Scientist: The target is the UPF0146 protein Nmag_1553 from Halobacteria, with this sequence: MGHIRRNRTTLTEILAAYDRLVEVGIGRRTDVAAALAERGCTVTATDIYDRDVPAGVRFVCDDIVDPNPSIYADADAIYARNLPPELHRPARDVARESGADLLFTTLGGDQPAIPVERRTIETGTVYVSQRS

The starting binder is a nanobody: QVQLVESGGALVQPGGSLRLSCAASGFTIRGYIMRWYRQAPGKEREWVAGIVVRRGVTSYEDSVEGRFTISRDDARNTVYLQMNSLKPEDTAVYYCAAVDVRYWGSENYYWGQGTQVTVSS

Backbone model:
């Protein structure tokens, strides 16, 4: 073991492995989307509420429980920060139909409502539902 | 004033059933994700079940799926948790919580005071 791994990987670093990403429920937390766009990823942000987004990020108003499939059709990954458990299965259904991985974090006290792989990051845990 | 009031907690024997209620005032539940959490002594509060009220989309933690059912009555502005096949490990204080769908992902939930469920012979 010659490599001392960083004990803390960032969400941006995990997501930067993907080329085309859609963020669900961007809200006011635009830092990850901006960093991904700056690194050359194609980033679309969605929310049910109209939002301003950083340069290099495309915004589309959409509701993940009644989604427009065309938004997600070419995505490699769909991701969400602090995703409510009630939205885990709807988000996985969209990712599955699109052939994308789903990645998300949760607020404290919430648990994944779908089968996931867990990845440790600097700020906690990223949950991953891989395309099958 | 926003308020969530839980009721229906009781002492029951294993295998028994209870129905919890969460009455909301100060807002209309249709614009919210309504949730049940529980907290057993010495443990962290954990999510149990939730409903996106507008769309009727429900979800459950693995250990309660098939035994618990979340539902709502829009006219009474109330959410229910029907708990069947109760086990000693379901013993906890059950809390109702509300999350505005426009601002999900923030830490600004509304919380009820909790209702005690005890499953014991």
């Amino acid at each position: 073991m010659g490599h001392i791994r960083r004990n803390r990987t960032t969400l941006t670093e995990i997501l930067a492995a993907y080329d085309r990403l859609v963020e669900v429920g961007i809200g006011r937390r635009t830092d990850v989307a901006a960093a991904l766009a700056e690194r050359g990823c194609t980033v679309t942000a969605t929310d049910i509420y109209d939002r301003d987004v950083p340069a290099g990020v495309r915004f589309v108003c959409d509701d993940i429980v009644d989604p427009n499939p065309s938004i997600y059709a070419d995505a490699d990954a769909i991701y969400a920060r602090n995703l409510p458990p009630e939205l885990h299965r709807p988000a996985r259904d969209v990712a599955r139909e699109s052939g994308a991985d789903l990645l998300f974090t949760t607020l404290g006290g919430d648990q994944p409502a779908i089968p996931v792989e867990r990845r440790t990051i600097e700020t906690g845990t990223v949950y991953v539902s891989q395309r099958s | 004033q926003v308020q969530l009031v839980e009721s229906g907690g009781a002492l029951v024997q294993p295998g028994g059933s209870l129905r919890l209620s969460c009455a909301a005032s100060g807002f209309t539940i249709r614009g919210y994700i309504m949730r049940w959490y529980r907290q057993a002594p010495g443990k962290e509060r954990e999510w149990v079940a939730g409903i996106v009220v507008r769309r009727g989309v429900t979800s459950y933690e693995d250990s309660v799926e098939g035994r618990f059912t979340i539902s709502r009555d829009d006219a009474r502005n109330t959410v229910y948790l029907q708990m069947n096949s109760l086990k000693p490990e379901d013993t906890a204080v059950y809390y109702c919580a509300a999350v505005d769908v426009r601002y999900w992902g923030s830490e600004n939930y509304y919380w009820g005071q909790g209702t005690q469920v005890t499953v014991s012979s």

How does it sit on the target?

Colleague: All the structures and binding effects here are computed, not measured. The binder's CDR3 lays Trp104 against the target's Val24, Gly25, Asn82, Leu83 and Pro84, while neighbouring residues reach target Ile48, Tyr49 and Arg51. Binder Ile33, Arg35, Trp47 and Ser59 surround Glu86, on a target helix. Binder Tyr37 hydrogen-bonds to target Asp110, and binder Arg55 forms a salt bridge with target Asp66.

Scientist: Taking that as the working design, what does G105A in CDR3 do?

Colleague: Predicted affinity is lower. The backbone of Gly105 hydrogen-bonds to the target's Arg29 and Asn82, whereas the alanine mutant cannot be placed reliably. The methyl group may crowd this close approach or disfavor a backbone shape that glycine allows.

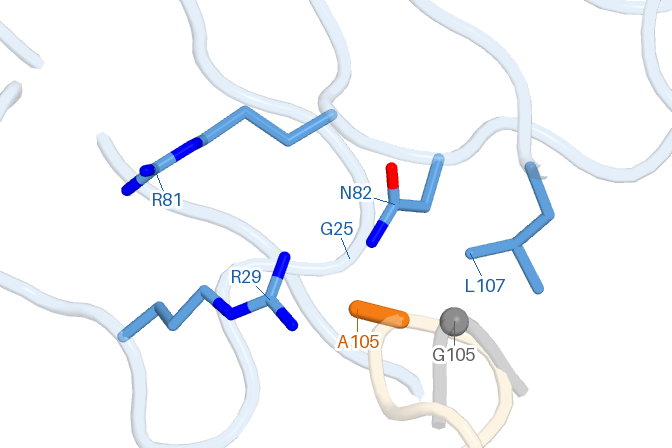
G105A near target Arg29, Asn82 and Leu107, with the old side chain gray, the new one orange and target residues blue. Only one of the repeated predictions is pictured each time, with dashes for its possible hydrogen bonds; the discussion ignores those that don't recur across predictions.

Scientist: And W104F, next door?

Colleague: It underperforms in silico. Tryptophan spans the target patch formed by Val24, Gly25 and Asn82 through Pro84, and with phenylalanine no dependable binding arrangement emerges. The smaller ring probably covers too little of that surface.

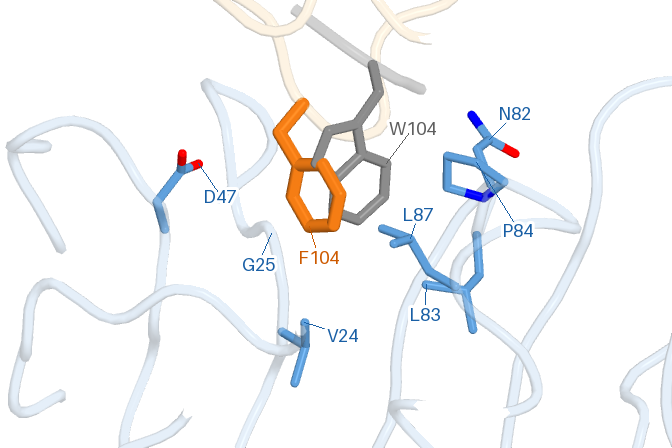
W104F among target Val24, Gly25, Asn82, Leu83 and Pro84.

Scientist: What about G50S in CDR2?

Colleague: That is predicted to destabilize the complex severely. Gly50 only grazes target Glu86, and the serine mutant's placement is uncertain. A likely explanation is that even a small side chain lacks room among the binder residues gathered around that glutamate.

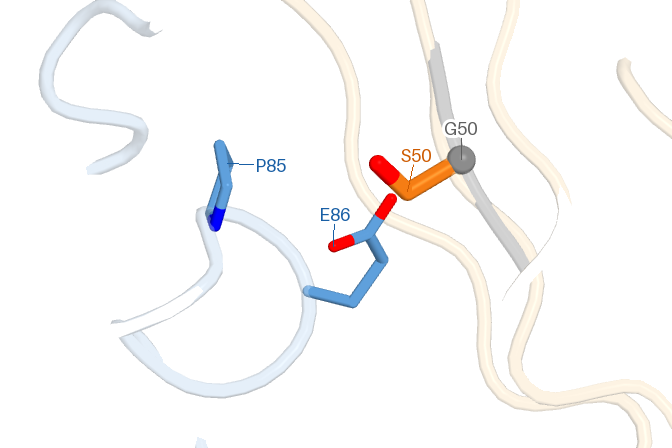
G50S, with the mutant laid onto the earlier design's pose, beside target Pro85 and Glu86.

Scientist: How does V101T in CDR3 fare?

Colleague: Predicted affinity is about the same. Valine rests against target Ile48, while the similarly shaped threonine hydrogen-bonds to target Tyr49. Binder Gly105 also loses its bond to target Arg29, so gains and losses may cancel. Valine stays.

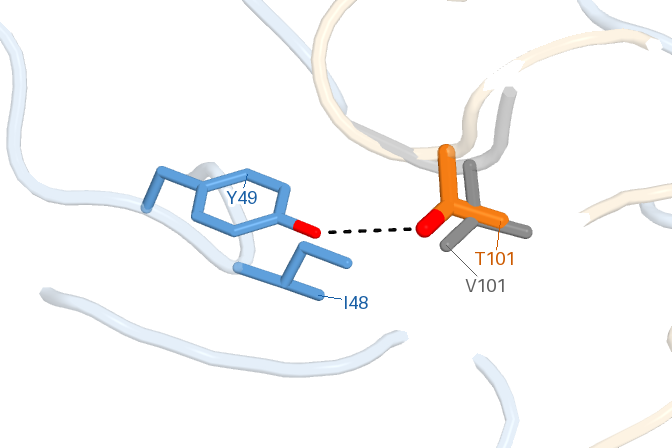
V101T beside target Ile48 and Tyr49.

Scientist: What happens with R54Y in CDR2?

Colleague: Predicted affinity is higher, and the edit joins the working design. Arg54 has no consistent partner, but Tyr54 hydrogen-bonds to target Asp63. The stiffer side chain plausibly holds its hydroxyl where the carboxylate can accept a bond.

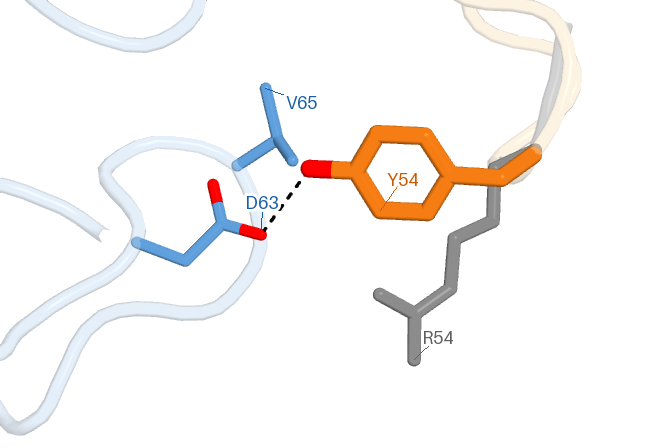
R54Y near target Asp63 and Val65.

Scientist: Suppose Y54R is combined with V101P in CDR3?

Colleague: The pair is computed to be unfavorable, so neither is kept. Arg54 replaces the hydrogen bond to target Asp63 with a salt bridge, and Pro101 touches target Ile48 as valine does. Meanwhile, binder Trp104 loses contact with target Asn82. The result fits the earlier preference for tyrosine over arginine, though proline may also distort the loop.

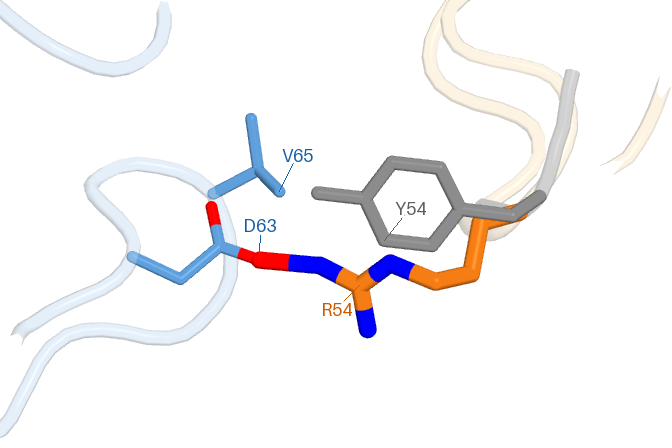
Y54R near target Asp63 and Val65.

Scientist: And R102H, in CDR3?

Colleague: This mutant underperforms the working design in silico. Like arginine, histidine lies against target Tyr49 and keeps a backbone hydrogen bond to target Arg51, so the contacts don't explain the drop.

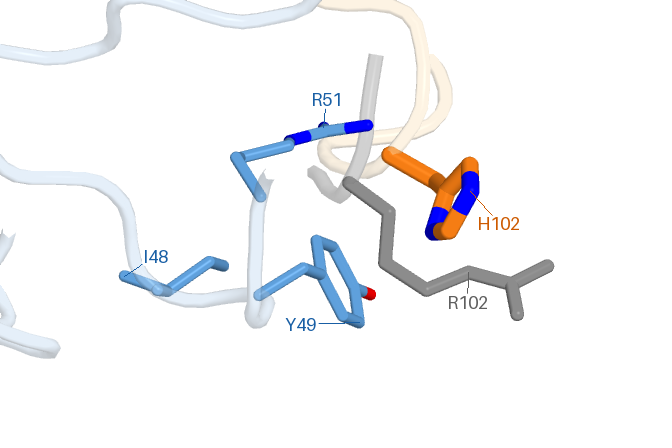
R102H alongside target Ile48, Tyr49 and Arg51.

Scientist: What about R102G together with S106T in the same loop?

Colleague: Together they are predicted to stabilize the complex, and both are carried forward. Gly102 gives up the packing against target Tyr49 but retains the backbone bond to Arg51. Binder Tyr103 now meets Tyr49, and binder Ile33 reaches target Leu87. Thr106 brushes target Arg29, as serine does, and also Leu107. Glycine may let the loop settle differently, but neither edit can be credited alone.

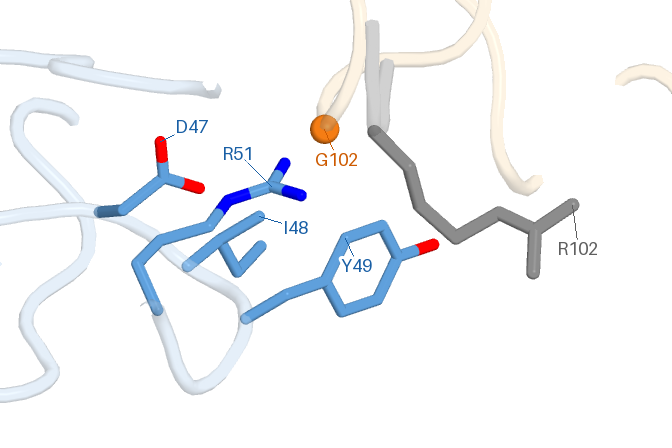
R102G alongside target Asp47, Ile48, Tyr49 and Arg51.

Scientist: What does T106I do from there?

Colleague: It lowers predicted affinity, so threonine stays. Isoleucine loses the light contacts with target Arg29 and Leu107. Elsewhere, binder Glu65 gains a salt bridge to target Arg89, and binder Trp104 a hydrogen bond to the backbone of target Arg81, but these evidently don't compensate. A small polar residue may suit this edge better than a hydrophobic one.

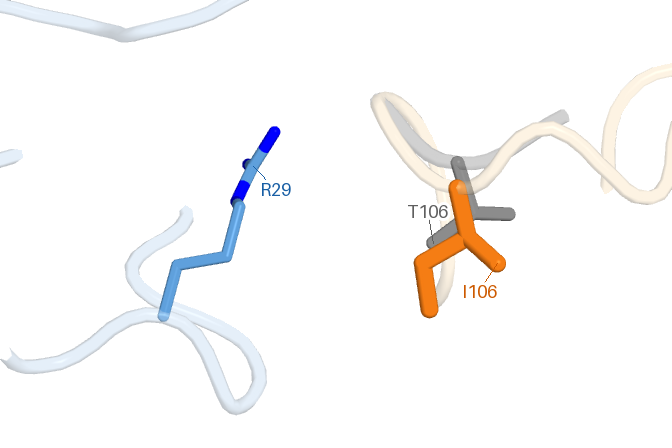
T106I near target Arg29.

Scientist: How about R35K in CDR1?

Colleague: It outperforms in silico and becomes the working design. Arginine forms salt bridges with target Glu86 and Asp110. Lysine keeps the Glu86 bridge and also lies against that residue, while binder Tyr37 gains packing against Asp110. The slimmer cation may let these neighbours fit more closely, outweighing the lost bridge.

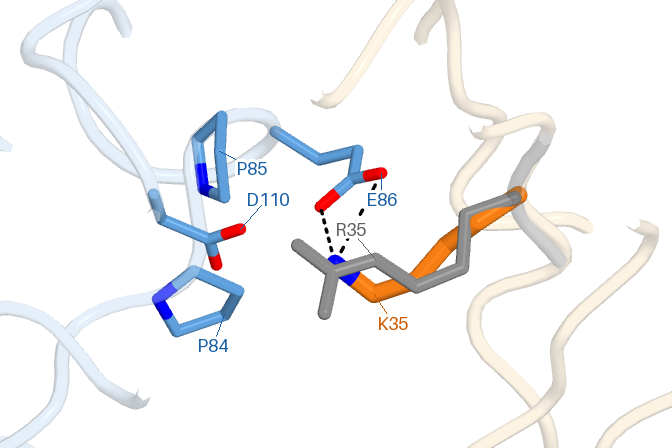
R35K with target Pro84, Pro85, Glu86 and Asp110.

Scientist: And Y109L, toward the end of CDR3?

Colleague: It is computed to be roughly neutral and isn't adopted. Tyrosine leans on target Leu107, whereas leucine finds no lasting contact. That suggests this packing contributes little.

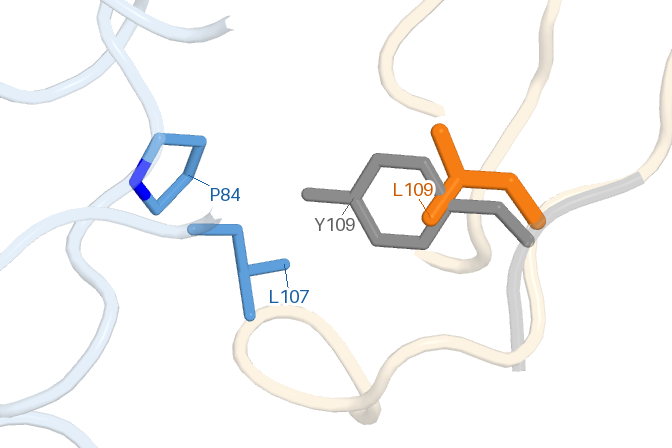
Y109L near target Pro84 and Leu107.

Scientist: What comes of pairing Y54D in CDR2 with Y103F in CDR3?

Colleague: Predicted affinity hardly moves, so both tyrosines stay. Asp54 loses the hydrogen bond to target Asp63, which pairs with binder Arg55 instead. Phe103 keeps contact with target Tyr49 and adds Arg51, while binder Asp100 and Val101 settle against target Tyr49 and Ile48, respectively. Against that, binder Tyr37 loses its packing with target Asp110, and binder Gly105 its bond to target Asn82. These shifts may balance, and the separate effects of the edits remain unknown.

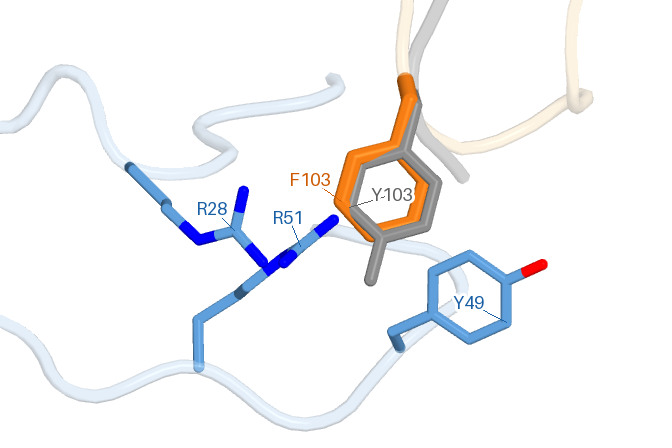
Y103F among target Arg28, Tyr49 and Arg51.

Scientist: What is the effect of S59K in CDR2?

Colleague: Predicted affinity is far lower. Serine hydrogen-bonds to the backbone of target Glu86. Lysine instead stretches along target Glu86 and Ala113, bonding to the latter's backbone and bringing its positive charge close to target Arg89. Binder Trp47 also trades target Ala113 for Asp110. Repulsion and the lost serine bond probably outweigh the gains, which include CDR3 contacts with target Ile48 and Arg28.

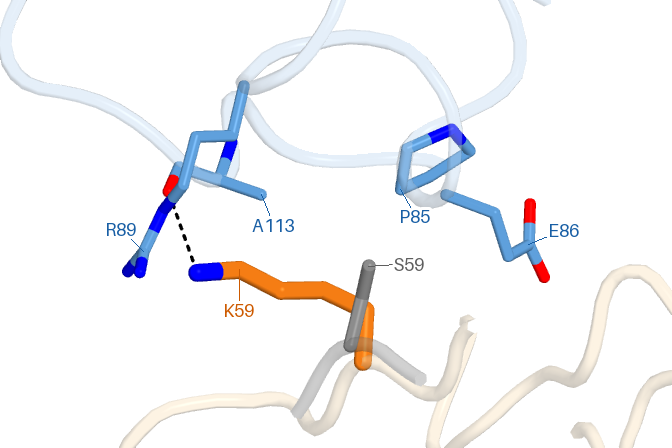
S59K with target Pro85, Glu86, Arg89 and Ala113.

Scientist: Back in CDR3, how does G102I compare?

Colleague: It performs about equally in silico, and glycine remains. Isoleucine preserves the backbone bond to target Arg51 and adds packing against Ile48 and Tyr49, while binder Glu107 reaches target Leu107. However, binder Tyr103 loses its contact with Tyr49, so the new packing may simply substitute for the old.

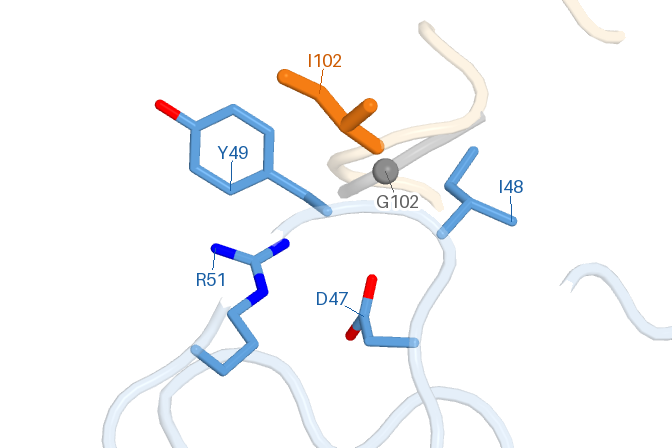
G102I beside target Asp47, Ile48, Tyr49 and Arg51.

Scientist: And W104R, in that loop too?

Colleague: It is predicted to destabilize the complex. Tryptophan covers its largely nonpolar target patch, which now includes Leu87. Arginine leaves that patch and lies against target Arg51, close to the positive charges of both Arg51 and Arg28. Binder Tyr103 loses target Tyr49, although binder Arg55, Asp100 and Val101 gain contacts. Lost burial and charge repulsion are the likely costs.

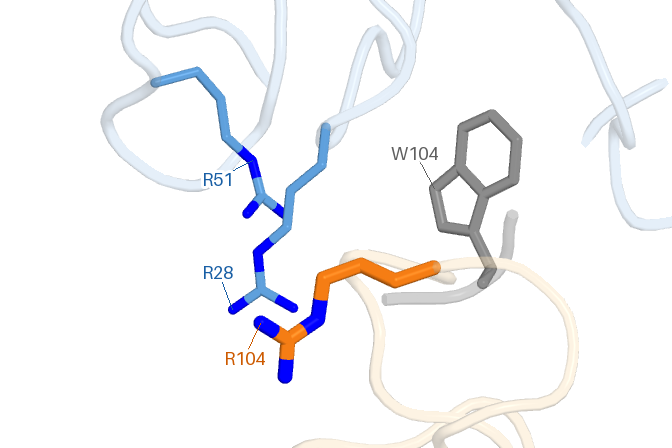
W104R, with the old binder laid onto the new pose, near target Arg28 and Arg51.

Scientist: Which design comes out best overall?

Colleague: The one carrying R35K, R54Y, R102G and S106T. Its predicted affinity is far higher than the starting design's, and its interface is modelled with confidence.

Its sequence is: QVQLVESGGALVQPGGSLRLSCAASGFTIRGYIMKWYRQAPGKEREWVAGIVVYRGVTSYEDSVEGRFTISRDDARNTVYLQMNSLKPEDTAVYYCAAVDVGYWGTENYYWGQGTQVTVSS

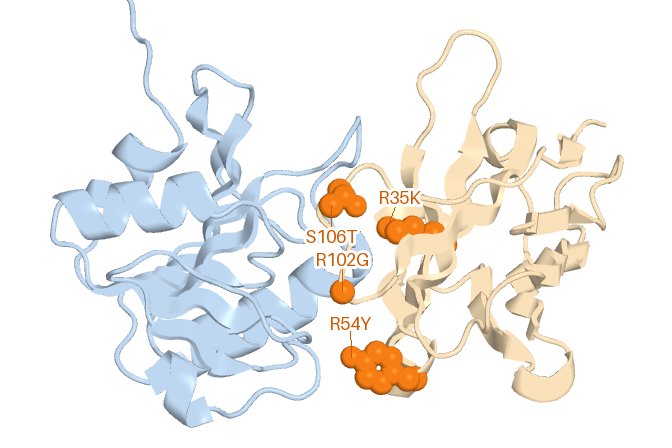
The whole final complex, with the target pale blue, the binder pale orange and side chains that differ from the start as orange spheres.

Scientist: So what does this target want from a binder?

Colleague: The predictions favor tryptophan at binder position 104, covering the target patch around Val24, Leu83 and Pro84, followed by Gly105, whose backbone bonds to target Arg29 and Asn82. Around target Glu86, they favor lysine at binder position 35, glycine at 50 and a small hydrogen-bonding serine at 59. Binder Ile33, Tyr37, Trp47 and Arg55 also line the modelled interface, though no mutant tests them.

Facing target Asp63, tyrosine is preferred to arginine at binder position 54, although aspartate is tolerated alongside Y103F. Binder Gly102 with Thr106 is favorable, with isoleucine about as good at 102, and positions 101 and 109 show some latitude.

The predictions argue against phenylalanine or arginine at binder position 104, side chains at 50 or 105, histidine at 102 and isoleucine at 106. They also caution against placing positive charge close to the target's arginines, as lysine at 59 does, even when it brings extra contacts.